A glutamate on a helix stands out in the site studied here, offering a negative charge beside a stretch of exposed loop backbone. It belongs to an XRE family transcriptional regulator from Rothia, possibly one domain of that protein, and the binder is a nanobody. Every structure and binding effect described here is computed, not measured.

Target: MSYKEQIARNVRAEMARQGLTQRELATVLNVSRQSVNSRLTCKVEFKVNELKLIADHLGIDVENLYKTSGAQVVAA

Starting nanobody: QVQLVESGGGLVQAEGSLRLSCLVSGDVFSTHNLGWYRQAPGKQREFVARILPNGLAFYADSVRGRFTISKDNSKKTLYLQMGSLQPEDTAVYYCRLIIPSNYWGQGTQVTVSS

The predicted pose of the binder on its target:
């Protein structure tokens, strides 16, 4: 699994955990829902500033969006 | 220092209504996202509703159309109007100031009997 696919998976996991829809995410990022879908399906990478906007919106540390499965113990 | 105090919970019959309140101390009320979350016994805390500083609101699918989040900046109070309540809405409801420091209230119990 590529790093961009891992990031997209982490974003989807946080969306599910926190009830963030693609519509709300489009508002947060100030893009179309189609652009959100392109990022979530890995057609386009999330930008660093976009991940920070998501993290701030949900009140989480942005590092949670960069984690890999093997990094969970290290990242806490 | 920020404190959040929920009130308005109680026992209500199915199809009934309740209004929850959350008083937020501190200067950050009008400038940050605010939200309601709930936790039923034996389950993880789940999102209910979120309101942005500009007044835009977002809802969990399970409550959309039945619950309304709102706020009064002058009273520094967050509200959740809950209508058409069902037994599955039974939970402790928490208000949250959404910032990196994770401020939560202590919760208010809502119990919906059939």
């Amino acid at each position: 699994m590529s790093y961009k696919e891992q990031i997209a998976r982490n974003v989807r996991a946080e969306m599910a955990r926190q009830g963030l829809t693609q519509r709300e995410l489009a508002t947060v990022l100030n893009v179309s829902r189609q652009s959100v879908n392109s990022r979530l399906t890995c057609k386009v990478e999330f930008k660093v500033n976009e991940l920070k906007l998501i993290a701030d919106h949900l009140g989480i540390d942005v590092e949670n969006l960069y984690k890999t499965s093997g990094a969970q113990v290290v990242a806490a | 220092q920020v404190q959040l105090v929920e009130s308005g919970g109680g026992l209500v019959q199915a199809e009934g209504s309740l209004r929850l309140s959350c008083l937020v101390s501190g200067d950050v009320f009008s400038t940050h996202n605010l939200g309601w979350y709930r936790q039923a016994p034996g389950k993880q805390r789940e999102f209910v509703a979120r309101i942005l500083p500009n007044g835009l609101a977002f809802y969990a699918d399970s409550v959309r159309g039945r619950f309304t989040i709102s706020k009064d900046n002058s009273k520094k109070t967050l509200y959740l109007q809950m209508g058409s309540l069902q037994p599955e809405d039974t939970a402790v409801y928490y208000c949250r100031l959404i910032i990196p420091s994770n401020y939560w209230g202590q919760g208010t119990q809502v119990t919906v009997s059939s």

Numbering is sequential along each chain, with no antibody scheme. At the start, binder Arg50 forms a salt bridge with that glutamate, target Glu24, while binder Asn33 and Leu52 meet target His57 and binder Phe47 rests on target Gly19. Each mutant is compared with the incumbent, the best design so far.

## Mutant 1: Phe58Leu

In the presence of Phe58Leu, predicted binding to the target appears diminished. The binder's Phe58, in CDR2, lies against target Glu24 and Thr27, whereas the leucine mutant has no reliable pose. A branched side chain may cover this helix surface less well than a flat ring.

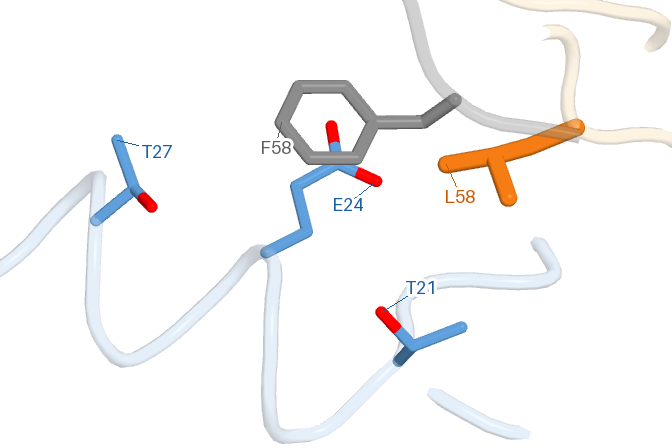
Phe58Leu near target Thr21, Glu24 and Thr27, with the old side chain gray, the new one orange and target residues blue. Throughout, dashed lines are the polar contacts of just the one model drawn; a bond that most other predictions lack is treated as absent in the text.

## Mutant 2: Phe58Met

Due to Phe58Met, the modelled interaction is undermined. The ring's contacts with target Glu24 and Thr27 give way to an uncertain placement. Methionine is hydrophobic but flexible, so hydrophobicity alone seems insufficient. Phe58 stays.

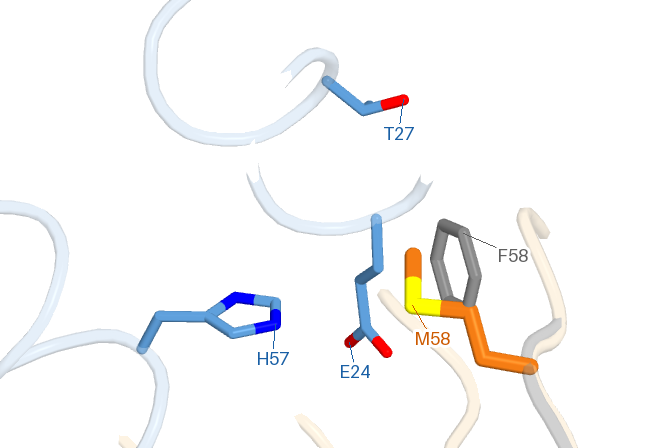
Phe58Met overlaid on the incumbent's pose, near target Glu24, Thr27 and His57.

## Mutant 3: Phe58Trp

Phe58Trp probably improves binding, by prediction. The indole keeps target Glu24 and Thr27 and also reaches Arg23; elsewhere, binder Pro100 gains packing against target Gly59 and Ile60. The broader ring plausibly covers more of the helix's side-chain carbons. This mutant becomes the incumbent.

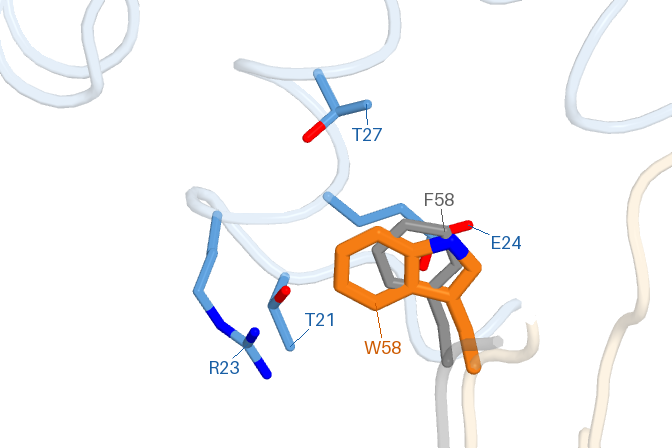
Phe58Trp beside target Thr21, Arg23, Glu24 and Thr27.

## Mutant 4: Arg96Tyr

In the presence of Arg96Tyr, computed binding appears greatly diminished. The binder's Arg96, in CDR3, hydrogen-bonds to the backbone of target Leu58 and Gly59; with tyrosine, no dependable complex emerges. One hydroxyl probably cannot replace a guanidinium's several donors.

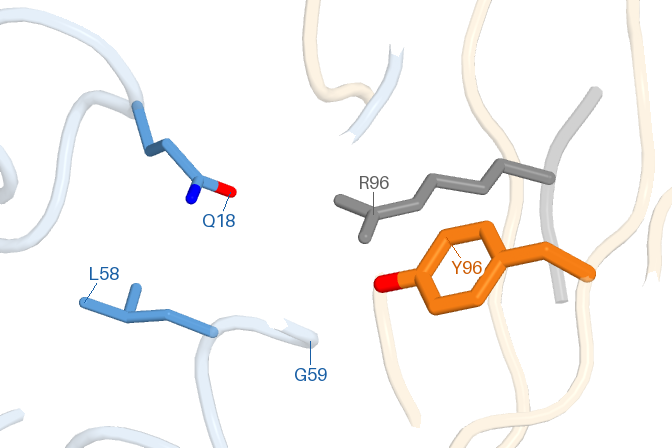
Arg96Tyr near target Gln18, Leu58 and Gly59.

## Mutant 5: Trp58Glu

Due to Trp58Glu, the predicted interaction is severely undermined. The indole spans target Arg23, Glu24 and Thr27, but the glutamate mutant's position is unresolved. It gives up the ring and may also repel target Glu24.

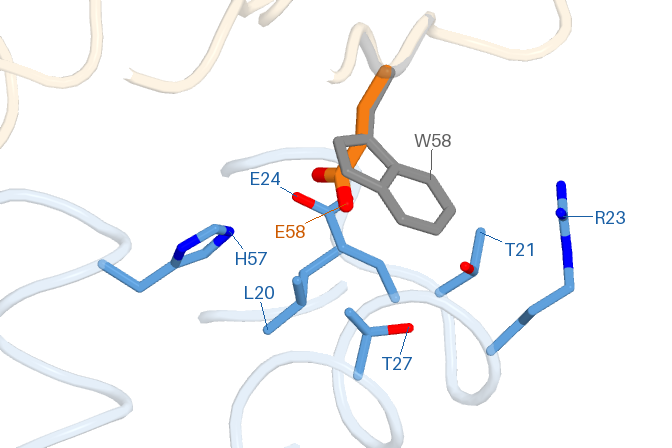
Trp58Glu superposed on the incumbent's pose, near target Arg23, Glu24 and Thr27.

## Mutant 6: Arg96Phe

Arg96Phe probably impairs binding badly in the model. Phenylalanine has no side-chain donor for the backbone of target Leu58 and Gly59, and the mutant finds no convincing fit. Bulk apparently cannot substitute for arginine's hydrogen bonds.

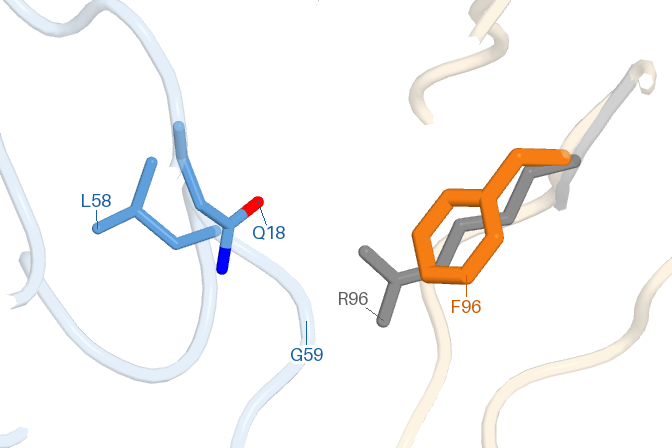
Arg96Phe placed on the incumbent's pose, near target Gln18, Leu58 and Gly59.

## Mutant 7: Arg50Met

In the presence of Arg50Met, predicted binding appears sharply diminished. The binder's Arg50, in CDR2, pairs with target Glu24 and hydrogen-bonds to the Gln18 backbone. Methionine, whose mutant cannot be placed with confidence, keeps much of the length but neither charge nor donors. Either loss could be responsible.

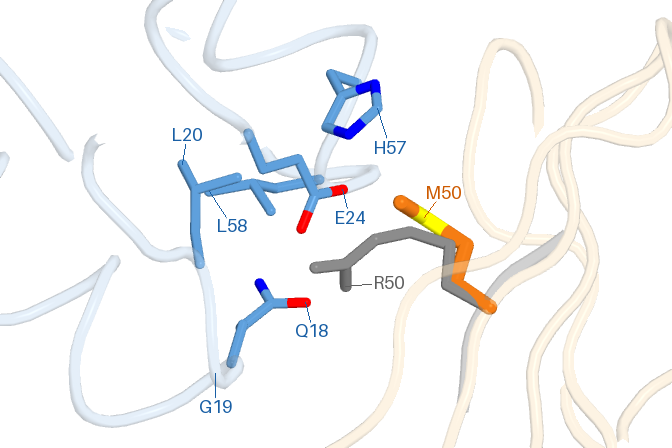
Arg50Met overlaid on the incumbent's pose, near target Gln18, Gly19 and Glu24.

## Mutant 8: Ile98Val

Due to Ile98Val, the computed interaction is heavily undermined. The binder's Ile98, in CDR3, presses against target Leu58. Valine is just one carbon smaller, yet the pose becomes uncertain, suggesting that this contact needs reach.

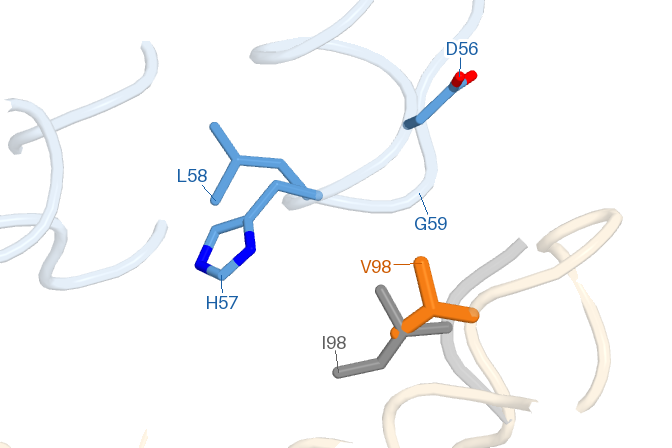
Ile98Val superposed on the incumbent's pose, near target His57, Leu58 and Gly59.

## Mutant 9: Ile99Thr

Ile99Thr probably improves binding, as modelled. Both old and new side chains at this CDR3 position only graze target Gly59, so the contacts do not explain the gain. The mutant becomes the incumbent, carrying Phe58Trp + Ile99Thr.

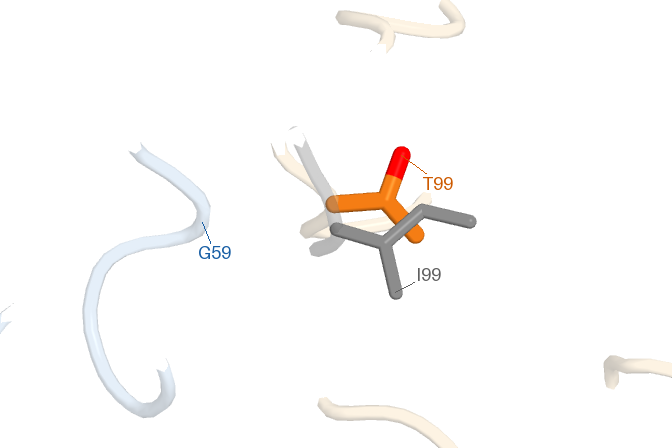
Ile99Thr beside target Gly59.

## Mutant 10: Trp58Asp

In the presence of Trp58Asp, predicted binding appears much diminished. Tryptophan's cover of target Arg23, Glu24 and Thr27 yields to an unsettled pose. Like glutamate, aspartate lacks a ring and would bring negative charge near target Glu24.

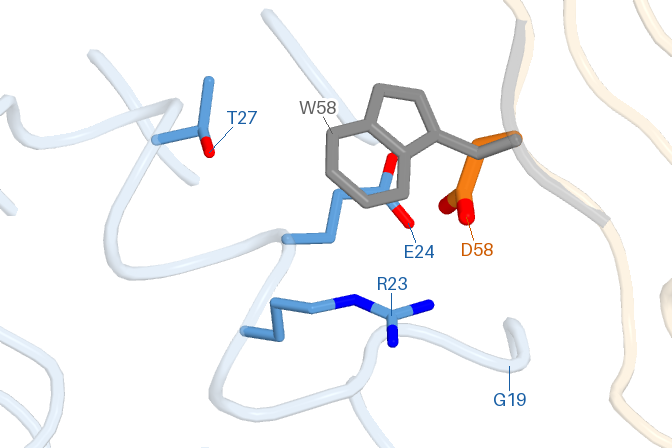
Trp58Asp placed on the incumbent's pose, near target Arg23, Glu24 and Thr27.

## Mutant 11: Trp58Tyr

With Trp58Tyr, the modelled interaction is essentially undisturbed. Tyrosine packs only against target Glu24, without tryptophan's Arg23 and Thr27 contacts. An aromatic face over Glu24 may be what matters most, though the contacts leave unexplained why tyrosine matches tryptophan when phenylalanine does not. Trp58 stays.

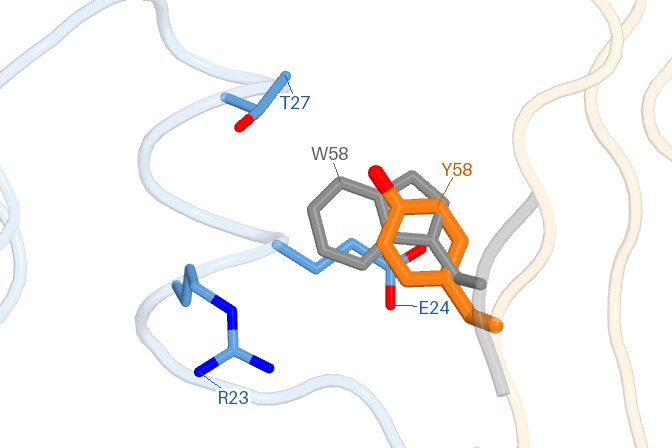
Trp58Tyr beside target Arg23, Glu24 and Thr27.

## Mutant 12: Arg96Ser

Arg96Ser probably impairs binding severely, by prediction. In this incumbent, the arginine bonds to target Gln18 as well as the Leu58 and Gly59 backbone. Serine is likely too short to bridge them, and no trustworthy pose results.

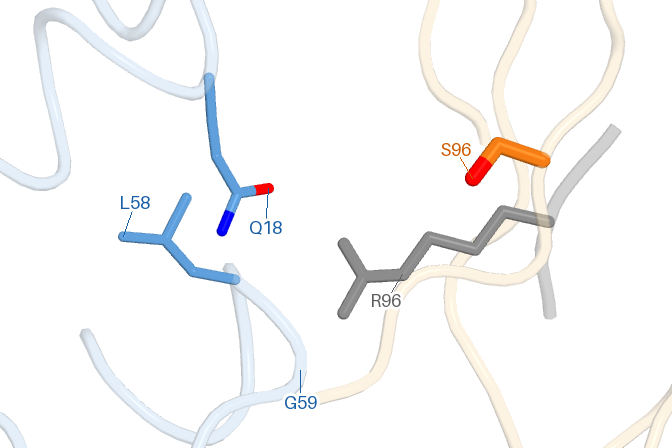
Arg96Ser near target Gln18, Leu58 and Gly59.

## Mutant 13: Leu52Phe

In the presence of Leu52Phe, computed binding appears diminished. The binder's Leu52, in CDR2, sits against target His57, while the phenylalanine mutant's placement is doubtful. A larger, rigid ring may crowd this spot.

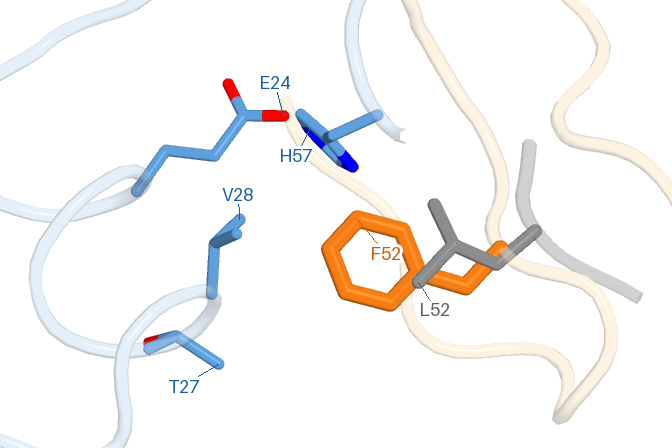
Leu52Phe near target Glu24, Thr27, Val28 and His57.

## Mutant 14: Ala57Thr

With Ala57Thr, the predicted interaction is about unchanged. Neither residue at this CDR2 position makes lasting contact with the target, which likely explains the tolerance. The binder keeps Ala57.

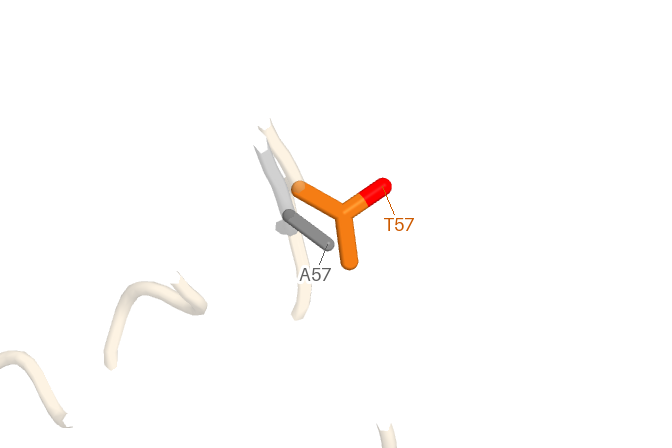
Ala57Thr, with no target residue close enough to draw.

## Mutant 15: Arg96Asn

Arg96Asn probably impairs modelled binding greatly. Arginine's links to target Gln18, Leu58 and Gly59 give way to an ill-defined complex. Asparagine can donate hydrogen bonds but is short and neutral, so polarity alone seems inadequate.

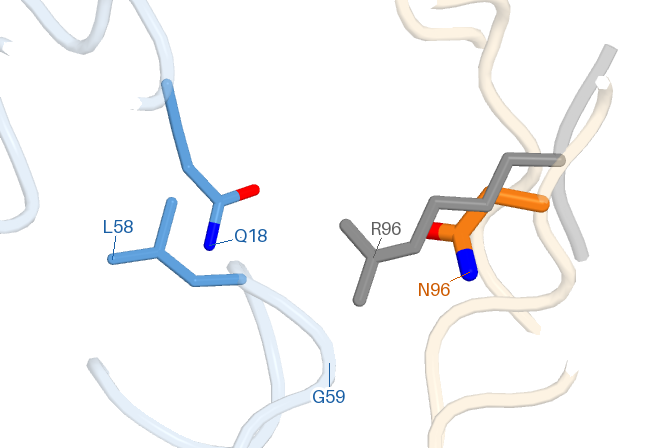
Arg96Asn near target Gln18, Leu58 and Gly59.

## Mutant 16: Trp58Leu

In the presence of Trp58Leu, predicted binding appears strongly diminished. The ring over target Arg23, Glu24 and Thr27 is gone, and the pose is unreliable. Leucine is uncharged, so losing the aromatic surface seems costly even without repulsion.

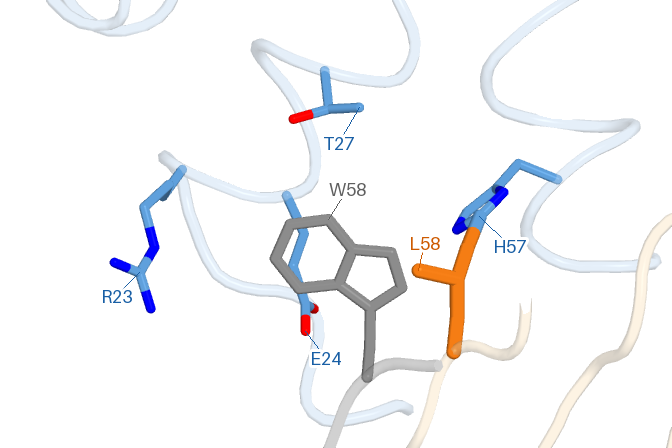
Trp58Leu near target Arg23, Glu24, Thr27 and His57.

## Mutant 17: Ile98Tyr

Due to Ile98Tyr, the computed interaction is greatly reinforced. Isoleucine touches only target Leu58, whereas tyrosine covers Gly59 too. Binder Arg50 gains a hydrogen bond to the target Gly19 backbone, and binder Pro100 loses its Gly59 contact. Glycine leaves its backbone exposed, which plausibly suits a long, flat side chain. This mutant becomes the incumbent.

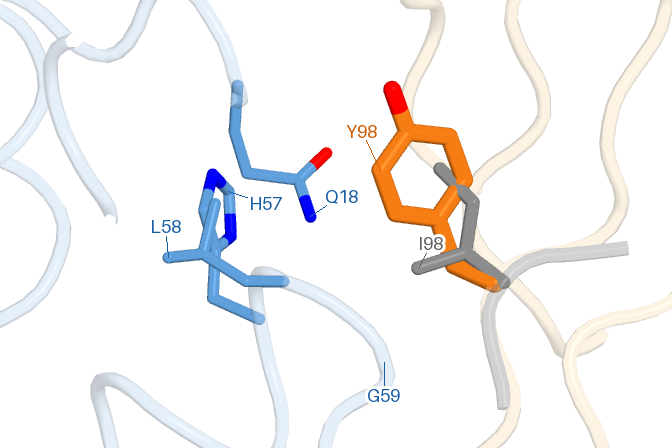
Ile98Tyr beside target Gln18, His57, Leu58 and Gly59.

## Mutant 18: Tyr98Thr

Tyr98Thr probably impairs binding drastically, by prediction. Tyrosine lies across target Leu58 and Gly59, but the threonine mutant has no settled position. Like valine, threonine seems too short for this patch. Tyr98 stays.

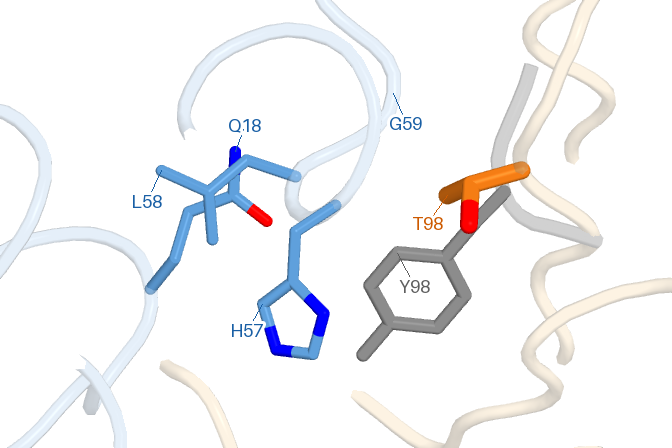
Tyr98Thr near target Gln18, His57, Leu58 and Gly59.

## The resulting design

The best design carries Phe58Trp + Ile98Tyr + Ile99Thr. It is predicted to bind far better than the starting nanobody, with moderate confidence in the modelled interface.

Final nanobody: QVQLVESGGGLVQAEGSLRLSCLVSGDVFSTHNLGWYRQAPGKQREFVARILPNGLAWYADSVRGRFTISKDNSKKTLYLQMGSLQPEDTAVYYCRLYTPSNYWGQGTQVTVSS

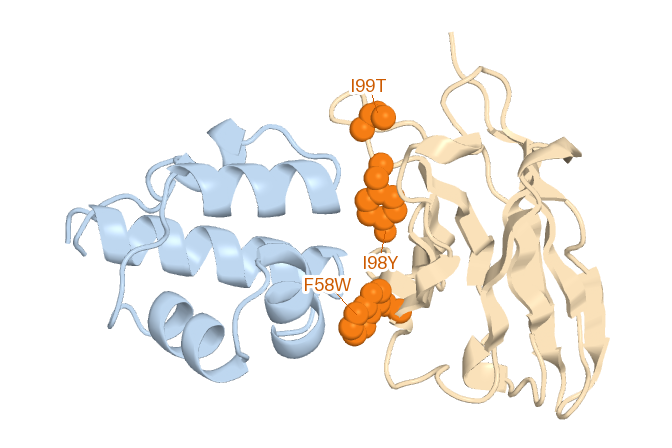
The whole final complex, with the target pale blue, the binder pale orange and the changed side chains as orange spheres.

## What this target wants

The predictions favor two arginines that supply reach and hydrogen-bond donors. Binder Arg50 pairs with target Glu24 and bonds to the Gln18 and Gly19 backbone. Binder Arg96 links target Gln18 with the Leu58 and Gly59 backbone. Every replacement tried at either position is heavily disfavored.

They also favor two aromatics: tryptophan or tyrosine at binder position 58, over target Glu24, and tyrosine at binder position 98, across target Leu58 and Gly59. Leucine is preferred to phenylalanine at binder position 52, and threonine to isoleucine at 99. Binder Asn33, Tyr37, Phe47 and Pro100 also contact the target in the final model but remain untested.

The choices to avoid, by these predictions, are acidic or aliphatic side chains at binder position 58, short ones at 98, and the loss of either arginine.